# Editing a nanobody against a Clostridium four-helix bundle

The starting design is a 124-residue nanobody that sits against helices of a four-helix bundle protein from Clostridium, making contact through CDR2, CDR3 and a little framework.

Target sequence, possibly one domain of the protein: MEMHNNVRDFRQLKVWQMSISLMNEIYKVTSKFPIEEKYALTSQLLRASESISGNIAEGNSQLYVKKEINFLNTAIGSAAECRNWLIMAYNAGYITNTDFTYLDEQYESIIKMLFTMIKRIMNS

Starting nanobody: QVKLEESGGGLVQAGGSLRLSCAASERTVSRYDMAWFRQAPGAEREFVAVILWIGGRAYYADSVKGRFTISRDNAKVTVYLQMNNLKREDTAVYFCAVRRPGYILTDVEGYVYWGQGTQVTVSS

The two are predicted to dock like this:
């Protein structure tokens, strides 16, 4: 069972910083959704966006490498879930094509960064 | 203190072109996303285009896609808006601004250091 050699600070991770910034943007965009979505699309998108940063932080704090990979993989899933809910918000007319395209591309970048992190960990 | 100065506006016939410039007083501006907004008489300020400082990716309002191009020259600390195939609906005061983190691209509240604006008038 492989363990990390050093104490780490998830706040130094670029992918974590990006996930926090995007979560704030999601708060702004969902505030414009109809109130009917408060316990539906709004809550689902917010929960998924928060789960990304939460899993990155929890994974980065793990002593065991294998457990870190599992949390990072869960964060990938949560980012993909954000892309799914954003498609639904766009199709429903709640966000513009410009906002959708930007947000979708940002979550794609998070997924790519997390994938690279996992590959790096697996190769160390 | 950051100051932004727009120039290049004027009177142009429909179908014509203009190039707007936005010069920044501080070199630090080259490390921020920069955007153009516009405001027609009696209307709220609306998003036109943004260029991200990382990677240089640009995003556009649907109403201007394919006709307008945002670009930047980091050496001159200047942002440009090339406006082609102008329409009467493009008549507005055009403002440049600096984007602060945590706000969606199209949210006017996410922008600071607004210039004084340059008038664009499109005649039929």
């Amino acid at each position: 069972m492989e363990m990390h050699n050093n104490v780490r600070d998830f706040r130094q991770l670029k992918v974590w910083q990006m996930s926090i910034s995007l979560m704030n943007e999601i708060y702004k965009v969902t505030s414009k959704f109809p109130i009917e979505e408060k316990y539906a699309l709004t809550s689902q998108l917010l929960r998924a966006s928060e789960s990304i940063s939460g899993n990155i932080a929890e994974g980065n704090s793990q002593l065991y490498v294998k457990k870190e990979i599992n949390f990072l993989n869960t964060a990938i899933g949560s980012a993909a879930e954000c892309r799914n809910w954003l498609i639904m918000a766009y199709n429903a007319g709640y966000i513009t094509n410009t906002d959708f395209t930007y947000l979708d591309e940002q979550y794609e970048s998070i997924i790519k960064m997390l994938f690279t992190m996992i590959k790096r960990i697996m190769n160390s | 203190q950051v100051k932004l100065e727009e120039s290049g506006g004027g009177l142009v016939q429909a179908g014509g072109s203009l190039r707007l410039s936005c010069a920044a007083s501080e070199r630090t501006v080259s490390r921020y996303d920069m955007a153009w907004f516009r405001q027609a008489p009696g209307a709220e300020r609306e998003f036109v285009a943004v260029i991200l400082w990382i990677g240089g990716r640009a995003y556009y309002a649907d109403s201007v896609k394919g006709r307008f191009t945002i670009s930047r020259d980091n050496a001159k600390v200047t942002v440009y808006l090339q406006m082609n195939n102008l329409k009467r609906e493009d008549t507005a005061v055009y403002f440049c601004a600096v984007r602060r983190p945590g706000y969606i691209l199209t949210d006017v509240e996410g922008y600071v250091y607004w210039g004084q604006g340059t008038q664009v008038t499109v005649s039929s």

Numbering runs sequentially along each chain and follows no antibody scheme. All structures and changes in binding here are computed, and none has been measured.

In CDR2, binder Arg57 and Tyr59 meet target Glu105, while framework residues Phe47 and Tyr60 touch target Thr98. In CDR3, binder Arg99 pairs with target Glu25, and the stretch from Tyr103 to Thr106 lies across target Lys28, Thr98, Asp99, Tyr102 and Leu103.

Every edit is in the binder. Each candidate is built from and compared with the reference, meaning the best design so far.

## The CDR3 loop and CDR1

The first candidate changes glycine 102 to glutamate and isoleucine 104 to phenylalanine. Gly102 only grazes target Ser21, Asn24, Glu25 and Lys28, while Ile104 nestles against target Asp99, Tyr102 and Leu103. When these edits are introduced, the predicted complex is far weaker, and both are dropped. No reliable pose emerges. The glutamate may be repelled by target Glu25, or the ring may not fit where isoleucine did, but the two effects cannot be separated.

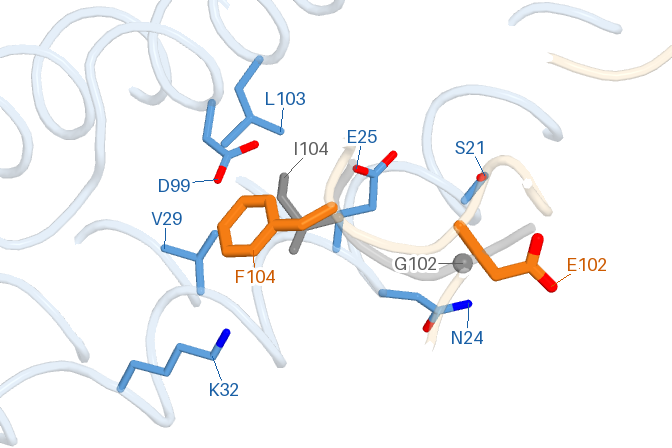
Glycine 102 to glutamate and isoleucine 104 to phenylalanine near target Glu25, Asp99 and Leu103, with old side chains gray, new ones orange and target residues blue. Throughout, dashed lines are the polar contacts of just the one model drawn; some don't hold up in repeat predictions, and the text doesn't count them.

The next edit is tyrosine 32 to lysine, at a CDR1 position with no consistent target contact. Adding it should make binding tighter, and this candidate becomes the reference. The lysine makes no consistent contact either, so the interface does not explain the gain.

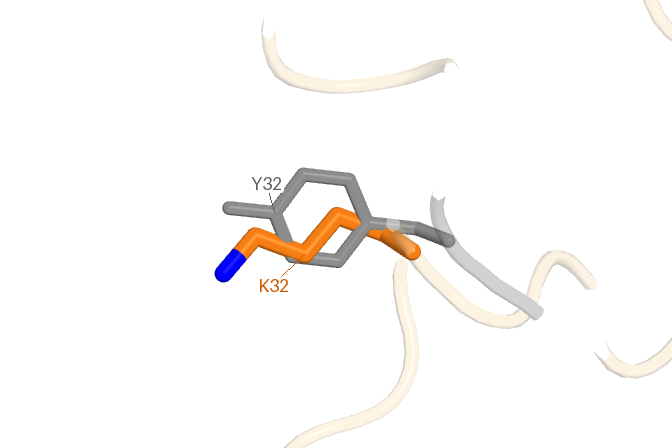
Tyrosine 32 to lysine, with no target residue close enough to draw.

Another candidate combines arginine 57 to asparagine with threonine 106 to tyrosine. Arg57 forms a salt bridge with target Glu105, while Thr106 touches target Thr98 and hydrogen-bonds to target Asp99. This variant is predicted to be a far worse binder than the reference and is discarded. It has no convincing placement on the target. Losing a charge pair and putting a large ring in a small polar residue's place could both contribute.

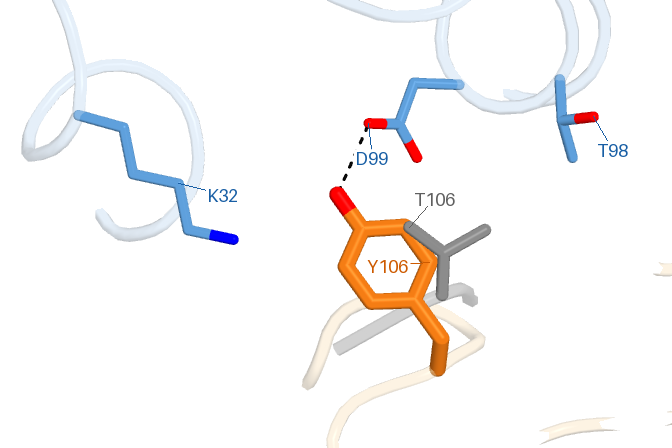
Threonine 106 to tyrosine beside target Lys32, Thr98 and Asp99.

Leucine 105 to glutamine replaces a side chain that rests on target Tyr102. Here the edit lowers predicted binding sharply and is not kept. The nanobody no longer settles into a dependable pose. A polar amide is probably a poor substitute for hydrocarbon against that aromatic ring.

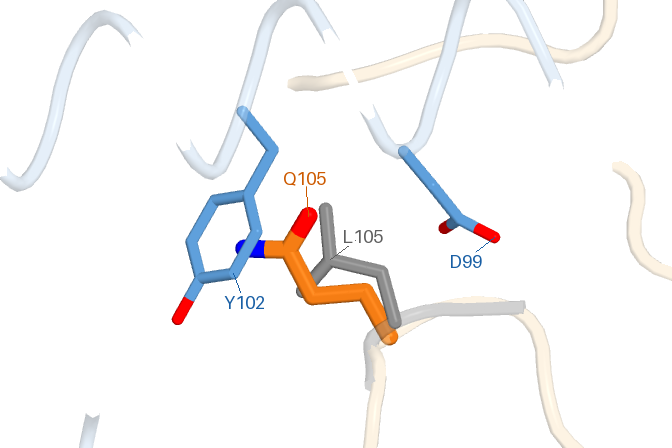
Leucine 105 to glutamine, laid onto the reference pose near target Asp99 and Tyr102.

Tyrosine 103 to arginine alters a residue lying against target Lys28. With arginine in place, the target is predicted to be engaged about as well as by the reference, which stays. The arginine still touches target Lys28, despite their like charges. Binder Leu52 gains contact with target Tyr102, and binder Ile104 trades target Asp99 and Leu103 for Lys28 and Lys32. These gains and losses may roughly cancel.

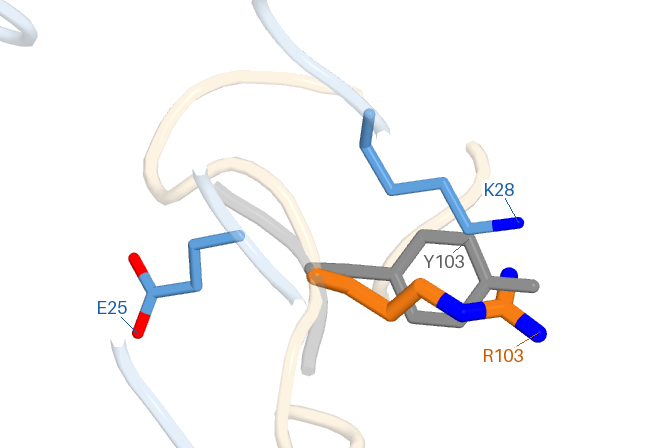
Tyrosine 103 to arginine near target Glu25 and Lys28.

Arginine 99 to leucine edits the residue that forms a salt bridge with target Glu25 and a hydrogen bond with target Tyr102. When leucine is introduced, the modelled complex is far weaker, so arginine stays. No trustworthy pose is found. Leucine can make neither interaction, which suggests that this polar link between two target helices helps position CDR3.

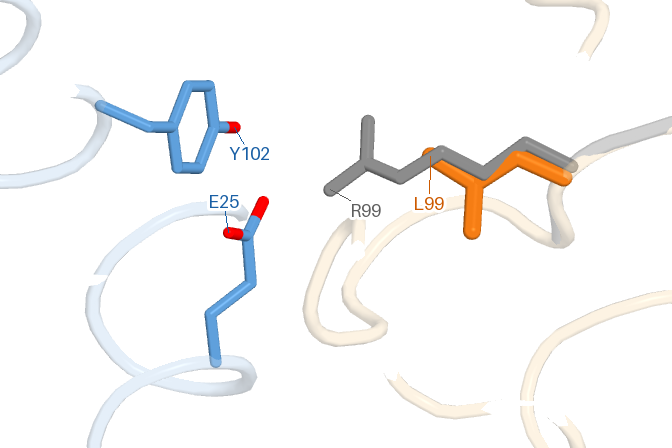
Arginine 99 to leucine, laid onto the reference pose beside target Glu25 and Tyr102.

## Around CDR2 and target Glu105

Glycine 56 to glutamate changes a CDR2 residue that has no lasting contact with the target. Adding it should leave binding about the same, and the reference is unchanged. The glutamate finds no partner either, so it probably sits clear of the interface.

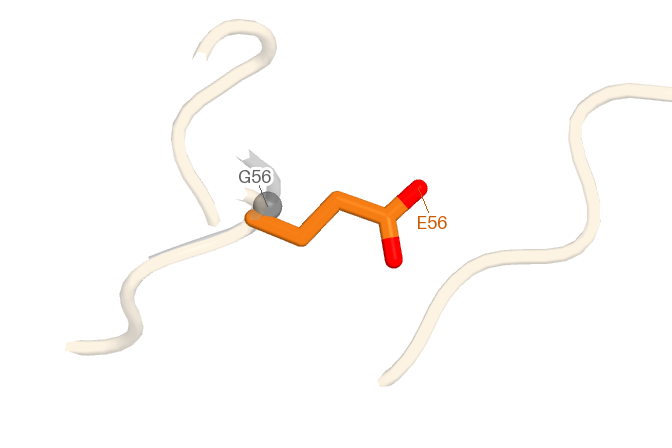
Glycine 56 to glutamate, with no target residue within drawing range.

Next door, arginine 57 to proline replaces the salt-bridge partner of target Glu105. This variant is predicted to bind far worse than the reference and is set aside. Proline makes no stable target contact. Besides removing the charge, it restricts the backbone and may distort CDR2.

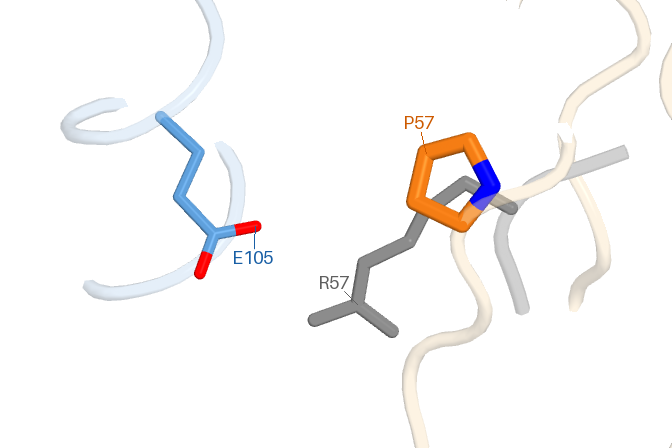
Arginine 57 to proline opposite target Glu105.

The following candidate pairs tyrosine 59 to phenylalanine with leucine 105 to asparagine. Tyr59 lies against target Thr101, Tyr102 and Glu105 and hydrogen-bonds to that glutamate, while Leu105 touches target Tyr102. Here the edits lower predicted binding greatly, and neither is kept. The pose becomes uncertain. Phenylalanine lacks the hydrogen-bonding hydroxyl, but the glutamine result suggests that an amide at 105 could cause such a loss by itself.

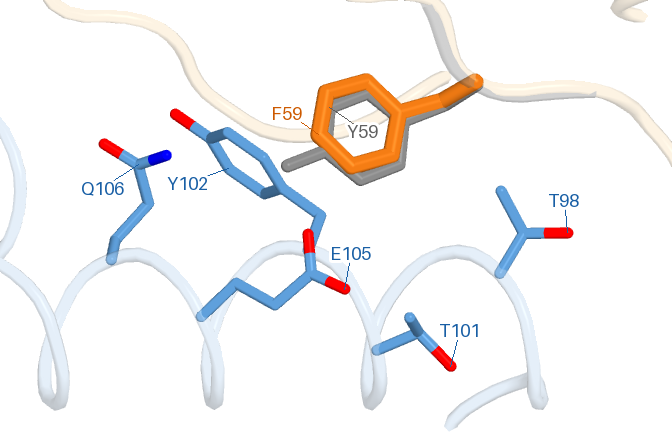
Tyrosine 59 to phenylalanine, laid onto the reference pose near target Thr101, Tyr102 and Glu105.

Arginine 57 to histidine returns to the salt bridge with target Glu105. With histidine in place, the target is predicted to be engaged less well than by the reference, so the edit is dropped. Histidine holds no regular target contact, probably because it is shorter and mostly uncharged at neutral pH.

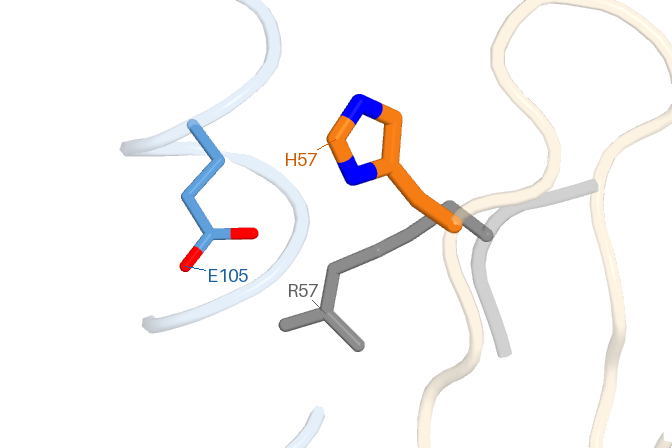
Arginine 57 to histidine near target Glu105.

Arginine 57 to asparagine now replaces the same partner of target Glu105 without a second edit. When it is introduced, the predicted complex is weaker, and the reference stands. The short, neutral amide makes no persistent contact. The loss is smaller than when this edit came with threonine 106 to tyrosine, which suggests that the tyrosine added harm of its own.

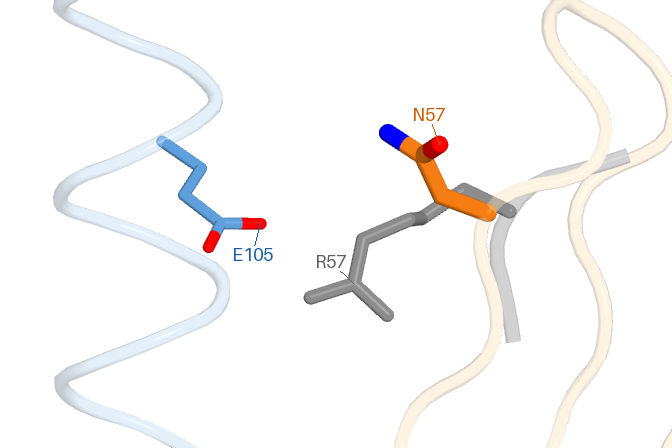
Arginine 57 to asparagine facing target Glu105.

## CDR3 along the target helix from Ser21 to Lys32

Glycine 102 to tyrosine puts a ring where the binder only brushes target Ser21, Asn24, Glu25 and Lys28. Adding it should make binding tighter, and the candidate becomes the reference, with Lys32 retained in the binder. The new tyrosine lies against target Ser21 and Asn24. Binder Leu52 also reaches target Tyr102, and binder Thr106 gains a backbone hydrogen bond to target Asp99. The ring likely covers surface that glycine left open, without bringing a negative charge near target Glu25.

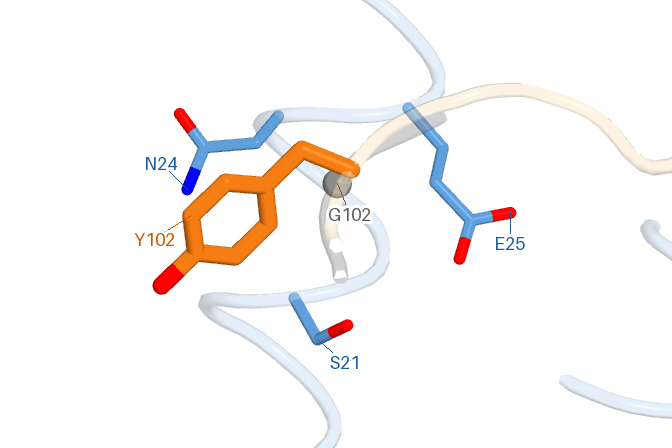
Glycine 102 to tyrosine beside target Ser21, Asn24 and Glu25.

Aspartate 107 to arginine reverses the charge of a residue that, in the reference, forms a salt bridge with target Lys32. This variant is predicted to be a far worse binder and is discarded. No credible pose remains. The likely cause is that an attraction has become a repulsion between two positive side chains.

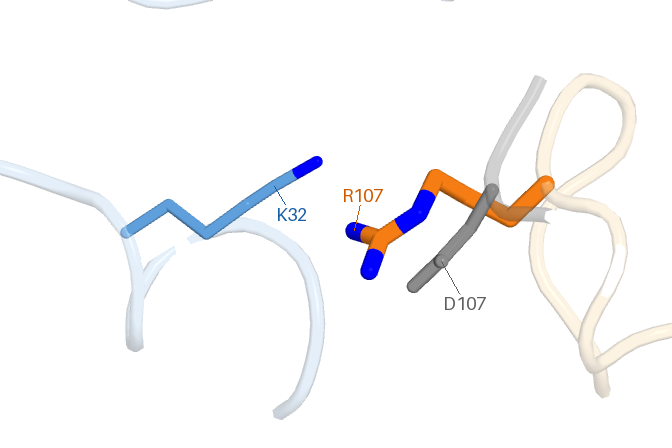
Aspartate 107 to arginine next to target Lys32.

## The contacts around target Tyr102 and Glu105

Arginine 57 to histidine is tried on the updated reference, where the arginine still pairs with target Glu105. Here the edit lowers predicted binding and is not kept. Histidine again has no lasting partner, and binder Leu52 loses its contact with target Tyr102. The added ring in CDR3 apparently does not make the salt bridge dispensable.

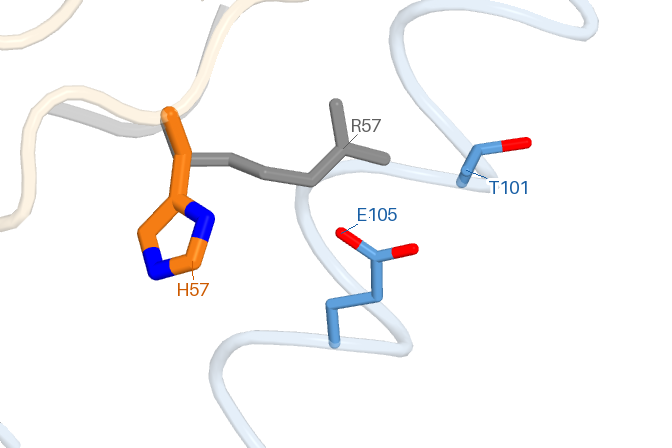
Arginine 57 to histidine near target Thr101 and Glu105.

Arginine 57 to serine comes together with valine 108 to proline. Arg57 holds target Glu105, whereas Val108 has no regular target contact. With both edits in place, modelled engagement is worse than for the reference, and both are dropped. Neither new residue keeps hold of the target. The missing salt bridge would fit the other results at 57, though the proline's share is unknown.

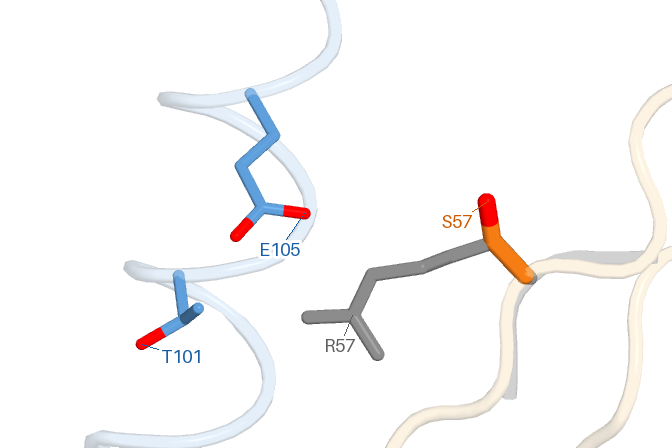
Arginine 57 to serine near target Thr101 and Glu105.

Another candidate changes arginine 31 to threonine and leucine 105 to isoleucine. Arg31, in CDR1, has no consistent target contact, and Leu105 leans on target Tyr102. When these edits are introduced, the predicted complex is tighter, and both enter the reference. Thr31 makes no consistent contact, while Ile105 keeps hydrocarbon against target Tyr102. Binder Phe47 loses touch with target Thr98, and binder Thr106 loses its backbone hydrogen bond to target Asp99. These contacts do not explain the gain, and neither edit can be credited alone.

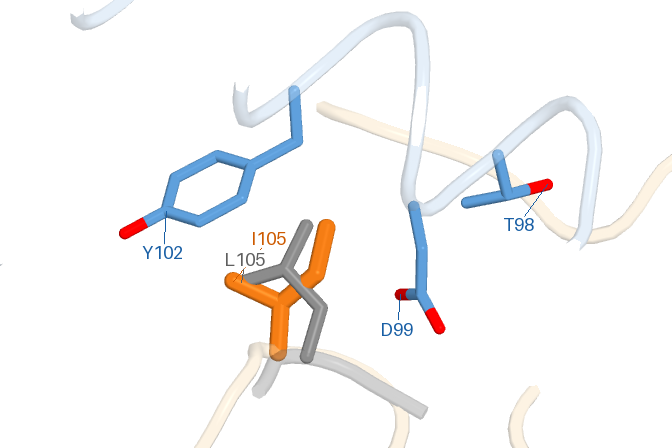
Leucine 105 to isoleucine beside target Thr98, Asp99 and Tyr102.

Tyrosine 59 to tryptophan is combined with arginine 99 to histidine. Tyr59 touches target Thr101 and Tyr102 and hydrogen-bonds to target Glu105, while Arg99 links target Glu25 and Tyr102. Adding these edits should make binding far weaker, so the reference stays. No well-defined pose results. Tryptophan may crowd the site and histidine may fail to reach target Glu25, but their effects are not separated.

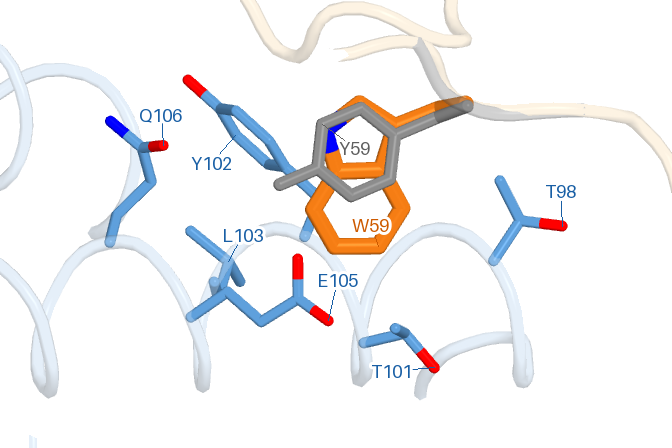
Tyrosine 59 to tryptophan, laid onto the reference pose near target Thr101, Tyr102 and Glu105.

## The whole interface

The best design carries arginine 31 to threonine, tyrosine 32 to lysine, glycine 102 to tyrosine and leucine 105 to isoleucine. It is predicted to bind far better than the start, with moderate confidence in the modelled interface.

Final nanobody: QVKLEESGGGLVQAGGSLRLSCAASERTVSTKDMAWFRQAPGAEREFVAVILWIGGRAYYADSVKGRFTISRDNAKVTVYLQMNNLKREDTAVYFCAVRRPYYIITDVEGYVYWGQGTQVTVSS

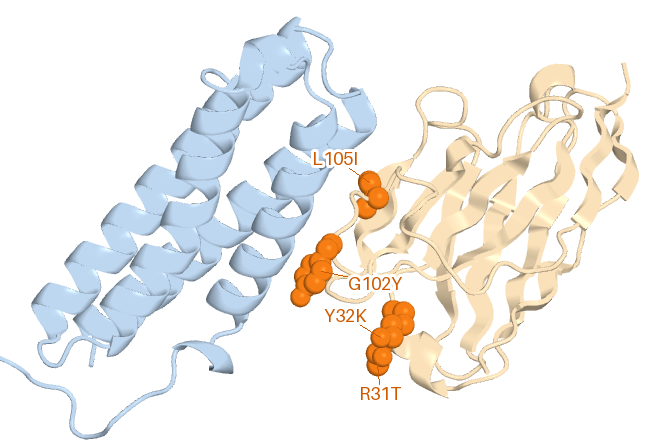
The final complex, with the target pale blue, the binder pale orange and side chains that differ from the start as orange spheres.

The predictions favor a binder that surrounds target Tyr102 with hydrophobic side chains and matches the charges nearby. That means arginine at binder 57 for target Glu105, arginine at 99 for target Glu25 and aspartate at 107 for target Lys32. They favor an aliphatic residue at binder 105 and a tyrosine at 102 to cover target Ser21 and Asn24.

Binder Tyr59, Ile104 and Thr106 also carry the modelled interface and seem worth keeping, although they were only edited in pairs with other positions. Binder positions 56 and 103 each tolerate the one substitution tried, and the CDR1 edits accompany predicted gains that direct contacts do not explain.

The predictions argue against short or neutral replacements for the arginines at 57 and 99, especially proline at 57 and leucine at 99. They also disfavor a polar amide at 105 and a positive charge at 107.